# Designing a minibinder for a bacterial RNase III domain-containing protein

The target is an RNase III domain-containing protein from bacteria.

Target sequence: MTKIQTNELPIRSYAYIGDAVYEVFVREKTIFLVTKPDKLHNITSSVVKAEFHTELLEKIQDFLNEEEKEIVRRARNLSVTTARRTNQTLHRLSTAFEALIGYLYLNDKNRLKALFEFIEPLIDEKII

Starting binder sequence: QEDEAVFEAIRRIIRRVRRAMLTADAAEALRIIRRALDELRRIARRARSPGSRALRFYIRASFRFLRRAFRLAARRARSSSSSSSSQ

Co-folded model of the target and the binder:
């Protein structure tokens, strides 16, 4: 009955919670843009989809420290081949982005705040 | 340290513009955004030389956001003026 430490969770657990944490962060921004409900759904979707996760991950590389880069590297290595699927790379990168967020959410909230502040103009550019 | 102070200064500019986009009329929003662009331009000139890659990227991303915000506010101002001036 030993409690698992938050820095010892599987990468998939980090991605699992990171998906929700990022979604909340985005929704906190988009609820103030709503003039039409159908527009709210489309706007939120544009920045929570896997394609945008991979764009963000690429753009944050110089911002990440070595510990954060290691989380990303481990997450990218989780999926093993079905070689014919072009979306496998997209899924791995999206999962890595989510795992980074989940890891920081559980282990270093101040660092998560800094990451969110760093990417915020990229999100704002997309949704305004 | 110094990069952090610059990040904070830019974040304050961005937050001010976001608030203006939500709460100010189009003419006021344009004034606020124009001022924000000038402020960011001055920050970019001071931070040019040794600023980290992350800071340089953030400055570029912030410029893109401000220019988009300006175009949107200008569009809103024209729509309002067209309504008024149809007489």
């Amino acid at each position: 009955m030993t409690k698992i430490q938050t820095n010892e969770l599987p990468i998939r657990s980090y991605a699992y919670i990171g998906d929700a944490v990022y979604e909340v962060f985005v929704r906190e921004k988009t609820i103030f843009l709503v003039t039409k409900p159908d527009k709210l759904h489309n706007i939120t979707s544009s920045v929570v989809k896997a394609e945008f996760h991979t764009e963000l991950l690429e753009k944050i590389q110089d911002f990440l420290n070595e510990e954060e880069k290691e989380i990303v590297r481990r997450a990218r290595n989780l999926s093993v081949t079905t070689a014919r699927r072009t979306n496998q790379t997209l899924h791995r990168l999206s999962t890595a982005f989510e795992a980074l967020i989940g890891y920081l959410y559980l282990n270093d909230k101040n660092r998560l705040k800094a990451l969110f502040e760093f990417i915020e103009p990229l999100i704002d550019e997309k949704i305004i | 340290q110094e990069d952090e102070a610059v990040f904070e200064a830019i974040r304050r500019i961005i937050r001010r513009v976001r608030r203006a986009m939500l709460t100010a009329d189009a003419a006021e929003a344009l004034r606020i955004i124009r001022r924000a662009l000038d402020e960011l331009r001055r920050i970019a000139r001071r931070a040019r030389s040794p600023g980290s890659r992350a800071l340089r990227f953030y400055i570029r991303a912030s410029f893109r956001f401000l220019r988009r915000a300006f175009r949107l506010a200008a569009r809103r101002a024209r729509s309002s003026s067209s309504s008024s001036s149809s007489q």

Every structure and every verdict on binding below comes from computation, not measurement.

## Variant 1: R11Y

Problem: Arg11, on the binder's first helix, forms a salt bridge with target Glu117. What happens with tyrosine there?

Solution: The variant is expected to be a weaker binder than the starting design, which remains the current lead. No reliable bound arrangement emerges. Tyrosine is neutral, and in this setting it apparently fails to make up for the lost charge pairing.

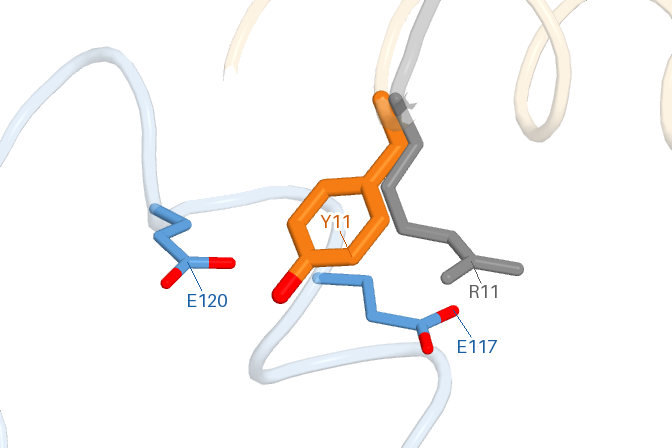
R11Y overlaid on the earlier design's pose near Glu117 and Glu120, with the old side chain gray, the new one orange and target residues blue. Throughout, dashed lines are the polar contacts of just the one model drawn; the text counts only contacts that most of the models share.

## Variant 2: R11K+R64Q+R68L

Problem: Binder Arg11 pairs with target Glu117. On the third helix, Arg64 pairs with target Glu125, while Arg68 hydrogen-bonds to that residue's backbone and touches target Ile128. How does replacing all three arginines fare?

Solution: The combination is predicted to impair binding and is dropped. Its placement on the target is uncertain. Removing two positive charges beside an acidic surface is a plausible cause, but no single substitution can be blamed.

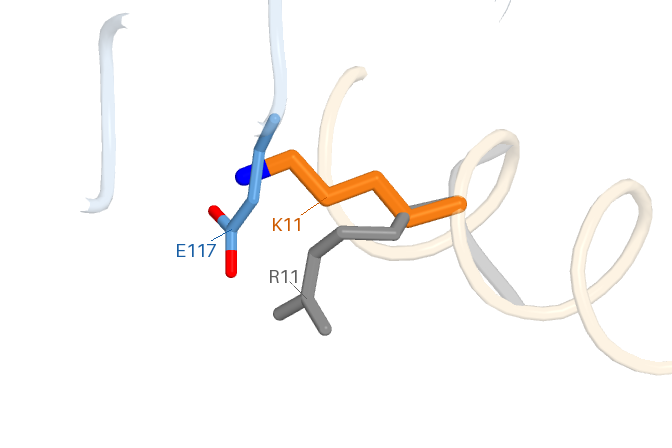
R11K beside target Glu117, with the variant superimposed on the earlier pose.

## Variant 3: L22I

Problem: Leu22, on the binder's first helix, rests against target Phe32. Does its isomer isoleucine make a difference?

Solution: The substitution is expected to enhance affinity, and this variant becomes the current lead. Ile22 makes no consistent contact with the target in this model, so the contacts do not explain the gain.

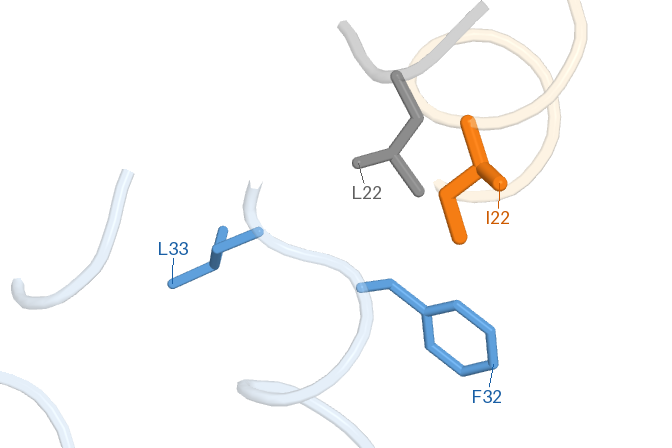
L22I shown with target Phe32 and Leu33.

## Variant 4: Y58W

Problem: Tyr58, on the binder's third helix, lies against target Phe118 and Pro121. What does a larger aromatic side chain do here?

Solution: Tryptophan is predicted to impair binding severely, so Tyr58 stays. The model cannot settle on a bound position. The double ring may be too bulky for this spot, and it also lacks tyrosine's hydroxyl group.

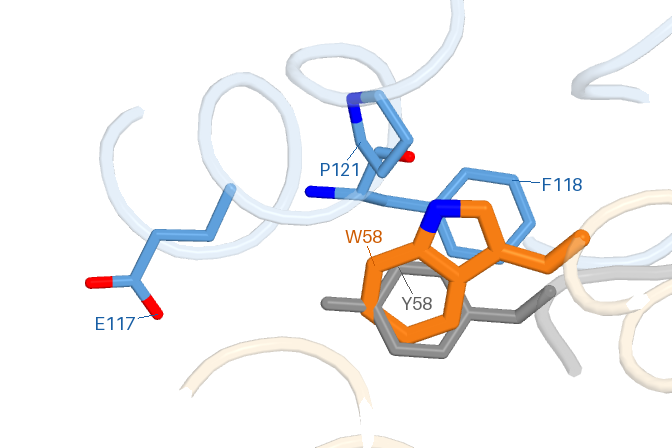
Y58W among target Glu117, Phe118 and Pro121.

## Variant 5: R53H

Problem: Arg53, on the binder's third helix, makes a salt bridge with target Asp62. Can histidine fill that role?

Solution: A much weaker binder is expected, and the current lead is unchanged. There is no dependable model of the complex. Histidine is shorter and mostly uncharged at neutral pH, so it probably cannot sustain the pairing with the aspartate.

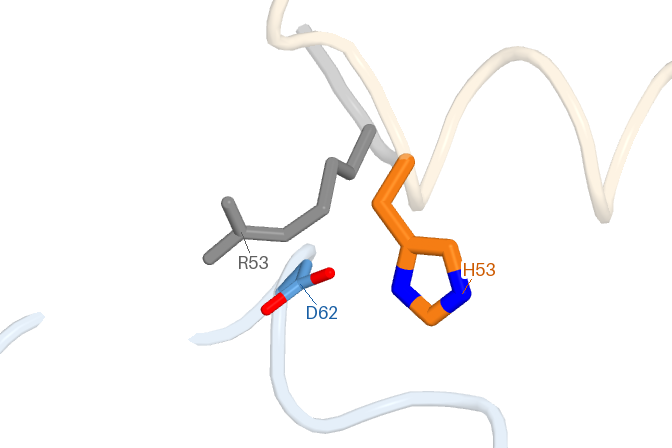
R53H next to target Asp62.

## Variant 6: F57L

Problem: Binder Phe57 sits on the third helix against target Lys59, Phe118 and Leu122. How does leucine compare?

Solution: Leucine is expected to reduce affinity and is not kept. The binder's position becomes uncertain. Although still hydrophobic, leucine is smaller and has no flat ring, so it likely fills the space between these three residues less well.

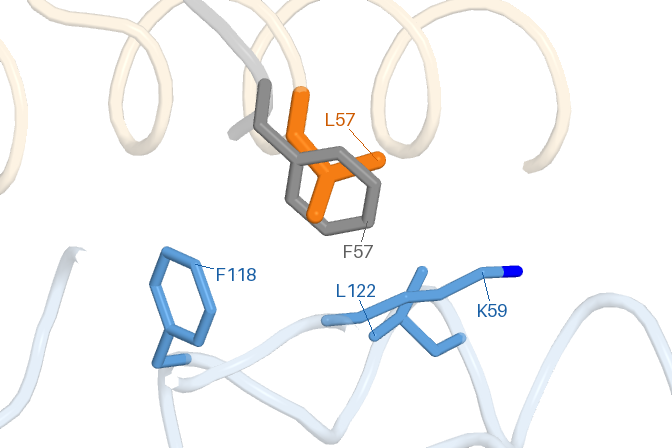
F57L with target Lys59, Phe118 and Leu122.

## Variant 7: R11Y

Problem: The current lead, which carries L22I, still has the salt bridge from binder Arg11 to target Glu117. What does tyrosine do in this background?

Solution: It is predicted to impair binding sharply, so Arg11 remains. Again no trustworthy arrangement appears. With the rest of the interface as it stands, the charge pair seems to be worth more than anything the ring supplies.

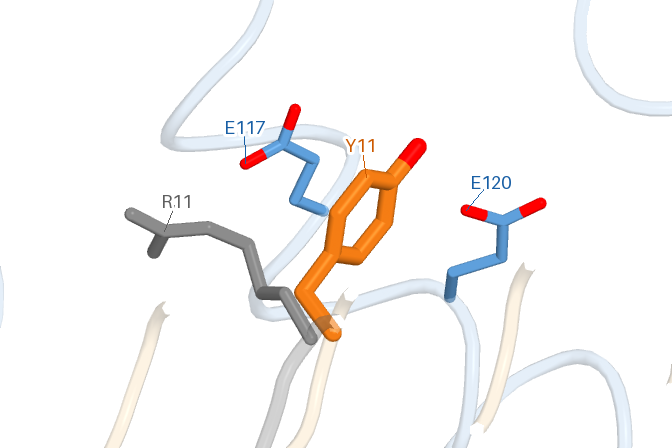
R11Y near target Glu117 and Glu120.

## Variant 8: R18T+F65M+R68L

Problem: Arg18, on the binder's first helix, forms salt bridges with target Glu120 and Asp124, though it is also near the positive Lys29. On the third helix, binder Phe65 covers target Pro121, Asp124 and Ile128, and binder Arg68 hydrogen-bonds to the backbone of Glu125 and Ile128. What follows from changing all three?

Solution: This variant is expected to be a far weaker binder and is set aside. Its docking is unresolved. Salt bridges, an aromatic ring and hydrogen-bond donors all disappear together, so their separate costs are unknown.

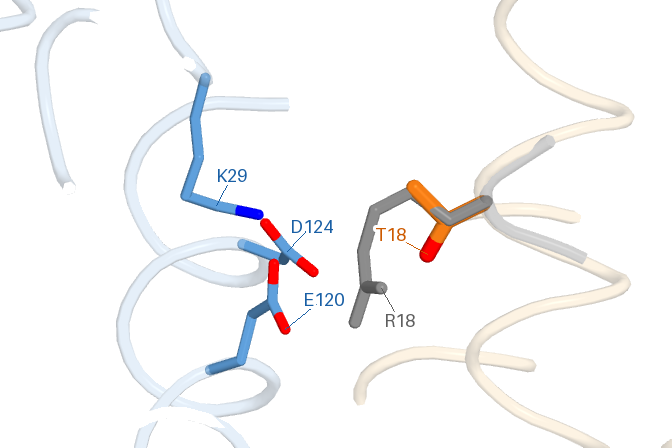
R18T overlaid on the earlier pose, with target Lys29, Glu120 and Asp124.

## Variant 9: Y58M

Problem: Binder Tyr58 presents its ring to target Phe118 and Pro121. Would flexible methionine serve there?

Solution: Methionine is expected to reduce affinity greatly, and the current lead stands. No convincing complex is found. Aromatic rings stack well against proline and phenylalanine, and a slim chain probably cannot reproduce that broad contact.

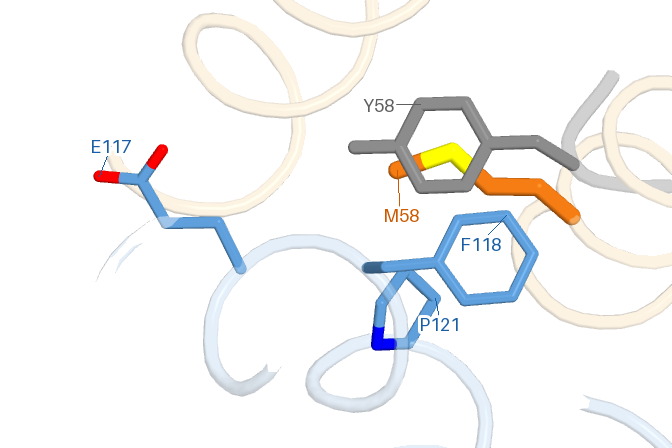
Y58M beside target Glu117, Phe118 and Pro121.

## Variant 10: Y58V

Problem: How does small, branched valine do in place of binder Tyr58, opposite target Phe118 and Pro121?

Solution: The variant is expected to be a much weaker binder and is discarded. Its binding mode is unclear. Valine likely falls short of the target and is a poor helix former. Together, the three replacements suggest that this position favors tyrosine's particular shape, and perhaps its hydroxyl.

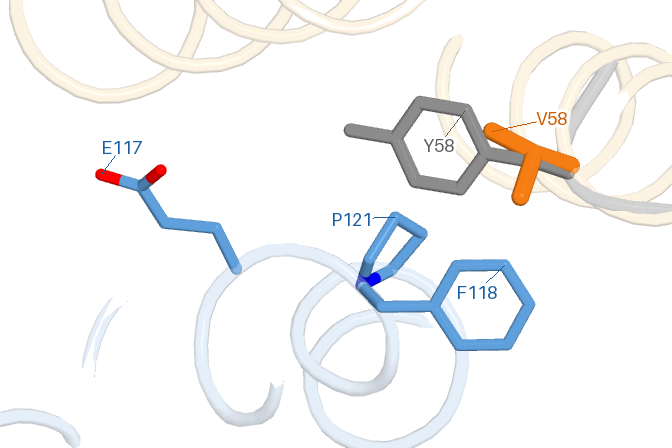
Y58V superimposed on the earlier pose, near target Glu117, Phe118 and Pro121.

## Variant 11: F65K

Problem: Binder Phe65 touches target Pro121, Asp124 and Ile128, a mix of nonpolar and acidic residues. What is the effect of lysine?

Solution: Lysine is predicted to impair binding heavily, so Phe65 is retained. The model gives no firm placement. Any attraction to Asp124 seems insufficient to repay the loss of a ring against the proline and isoleucine.

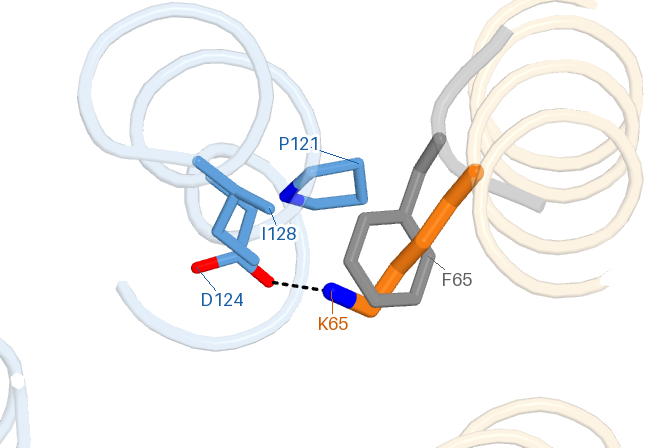
F65K facing target Pro121, Asp124 and Ile128.

## Variant 12: R11H

Problem: Binder Arg11 reaches target Glu117 with a long, charged side chain. How does histidine perform here?

Solution: The change is expected to reduce affinity steeply and is not adopted. The bound geometry is left in doubt. Histidine has neither arginine's reach nor its dependable charge, which this version of the interface appears to rely on.

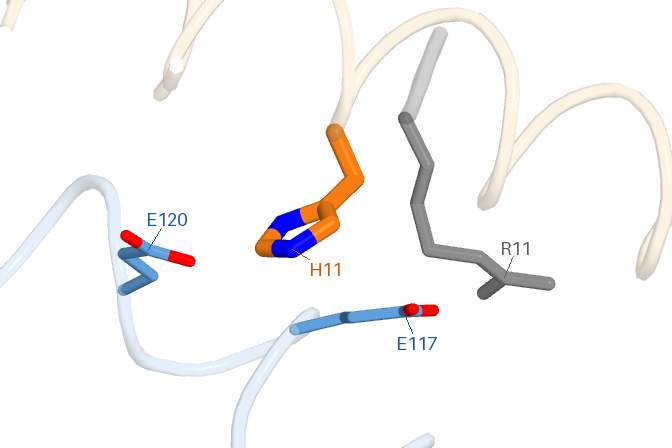
R11H with target Glu117 and Glu120.

## Variant 13: F7V

Problem: Phe7, on the binder's first helix, meets target Phe118. What happens when it becomes valine?

Solution: The prediction is a far weaker binder, so the current lead keeps Phe7. No well-defined complex results. Target Phe118 is surrounded by binder Phe7, Ala54, Phe57 and Tyr58, and valine probably leaves a gap in this hydrophobic cluster.

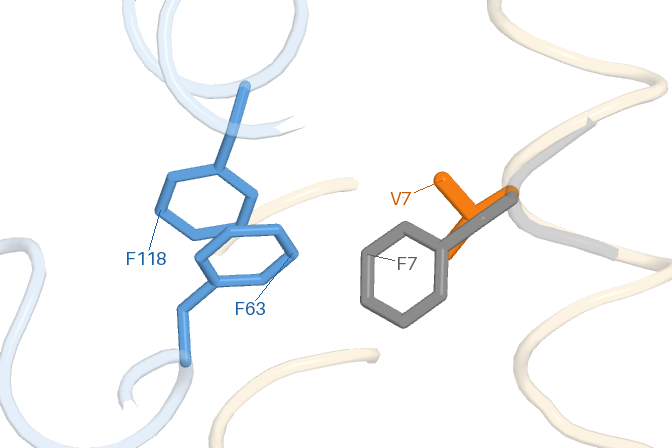
F7V laid over the earlier pose, beside target Phe63 and Phe118.

## Variant 14: F57Y

Problem: Binder Phe57 nestles among target Lys59, Phe118 and Leu122. What does adding a hydroxyl to its ring do?

Solution: Tyrosine is predicted to impair binding strongly and is left out. The model offers no secure fit. The hydroxyl may crowd the site or be buried without a partner. Since leucine also loses ground, the space seems closely matched to phenylalanine.

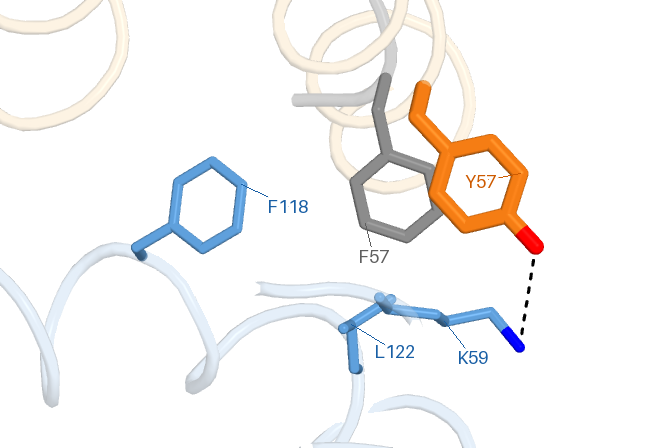
F57Y among target Lys59, Phe118 and Leu122.

## Variant 15: R68K

Problem: Binder Arg68 lies against target Glu125 and the terminal Ile128, hydrogen-bonding to the backbone of both. How does lysine compare?

Solution: Lysine is expected to enhance affinity greatly, making this variant the current lead. Lys68 keeps the same contacts and hydrogen bonds. Elsewhere, binder Ala61 now touches target Leu122 and binder Phe65 touches Glu125, while the Arg18–Glu120 and Phe65–Pro121 binder–target pairs lose their packing. The slimmer charged tip may let the third helix settle better, though these shifts only partly explain so large a gain.

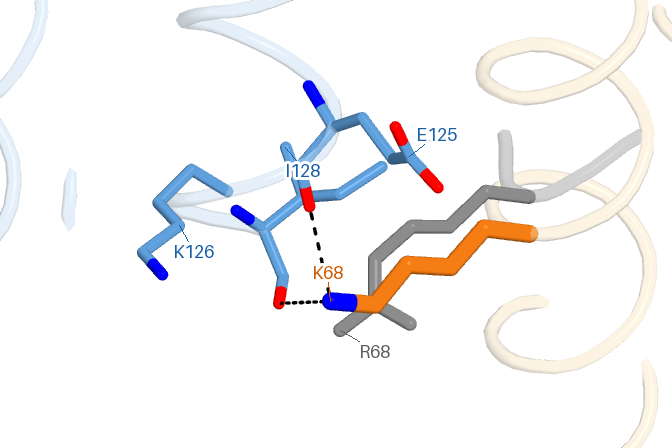
R68K alongside target Glu125, Lys126 and Ile128.

## Variant 16: R11Y+A61S+L72K

Problem: Binder Arg11 pairs with target Glu117. On the binder's third helix, Ala61 touches target Leu122 and Leu72 touches target Ile128. How do these three substitutions fare together?

Solution: They are predicted to improve binding, and all three enter the current lead. Tyr11 lies against target Glu117 and Glu120 and hydrogen-bonds to the latter. Ser61 contacts target Pro121 as well as Leu122, and Lys72 adds a hydrogen bond to the backbone of Ile128 while still resting on it. Binder Tyr58 gains a hydrogen bond to the target's Glu117 backbone, and binder Phe65 regains Pro121.

The added hydrogen bonds may account for the gain, but no one substitution can be credited. R11Y is unfavorable alone in two earlier backgrounds, so either R68K and the accompanying changes accommodate it, or its companions outweigh its cost.

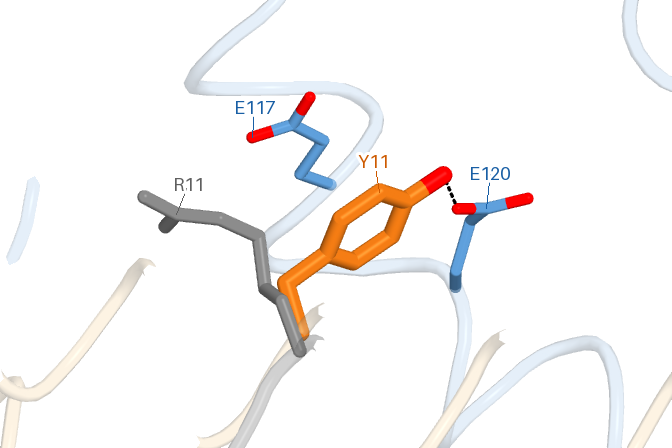
R11Y shown against target Glu117 and Glu120.

## Variant 17: D38P

Problem: Asp38, on the binder's second helix, has no consistent contact with the target. Does proline matter there?

Solution: The variant is expected to be a weaker binder, so Asp38 stays. Pro38 makes no lasting target contact either. Proline cannot donate a backbone hydrogen bond and tends to kink helices, so it may disturb the fold supporting the interface.

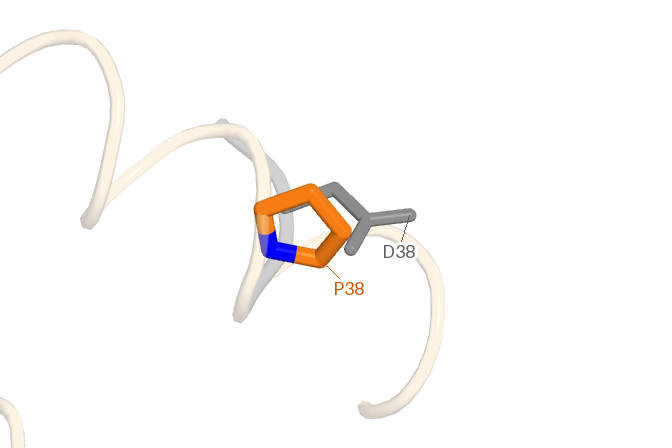
D38P, with no target residue close enough to be drawn.

## Variant 18: I14A+R15E+I33T

Problem: Ile14, on the binder's first helix, only grazes target Asp124. Binder Arg15 and the second helix's Ile33 make no regular target contact. What does changing all three do?

Solution: Predicted binding is essentially unchanged, and the current lead is kept. Ala14 and Thr33 have no stable contact, while Glu15 sits near the like charge of target Glu120. Binder Arg18 gains packing against Glu120, and binder Met21 against target Ile128. Binder Tyr11 loses its contact and hydrogen bond with Glu120, and binder Tyr58 its hydrogen bond to Glu117. Either these shifts cancel or those hydrogen bonds count for little.

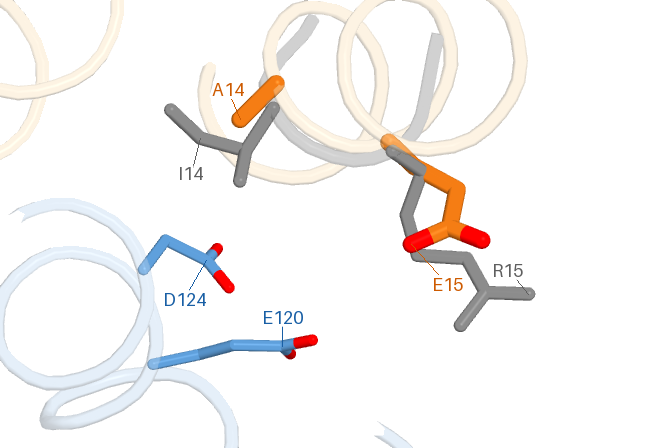
I14A and R15E near target Glu120 and Asp124.

## The final design

The best design overall is variant 16, carrying R11Y+L22I+A61S+R68K+L72K. It is expected to be a much stronger binder than the starting design, and its interface is modelled with confidence.

Final sequence: QEDEAVFEAIYRIIRRVRRAMITADAAEALRIIRRALDELRRIARRARSPGSRALRFYIRSSFRFLRKAFRKAARRARSSSSSSSSQ

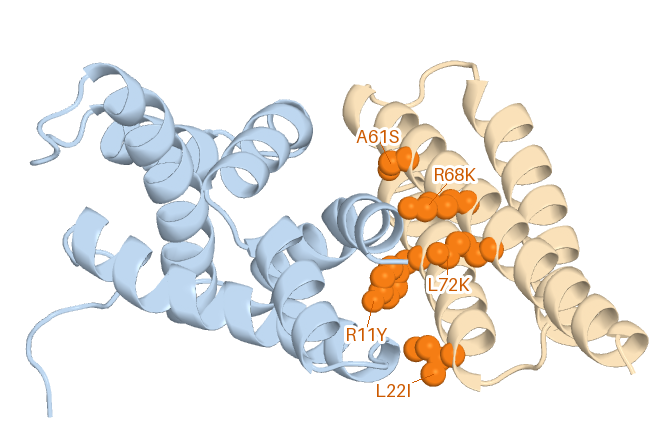
The whole final complex, with the target pale blue, the binder pale orange and side chains that differ from the start as orange spheres.

## What this target wants from a binder

The predictions favor closely fitted aromatic side chains over the target's nonpolar patch at Phe118, Pro121, Leu122 and Ile128. On the binder, that means phenylalanine at 7, 57 and 65 and tyrosine at 58, with small residues at 54 and 61 between them. Isoleucine is preferred to leucine at 22, and in the final model it touches target Phe32.

Around that patch, they favor positive binder residues: Arg53 for target Asp62, Arg18 for Glu120 and Asp124, and Arg64 for Glu125, although the last two arginines are only tested in combinations. Lysine at 68, bonding to the backbone at the target's end, gives the largest predicted gain. Tyr11, Ser61 and Lys72 are supported only as a set alongside Lys68; in the earlier backgrounds, arginine is the better choice at 11.

The models argue against shrinking or enlarging the core rings, putting lysine at 65, using histidine in place of the salt-bridging arginines at 11 and 53, and placing proline within the second helix.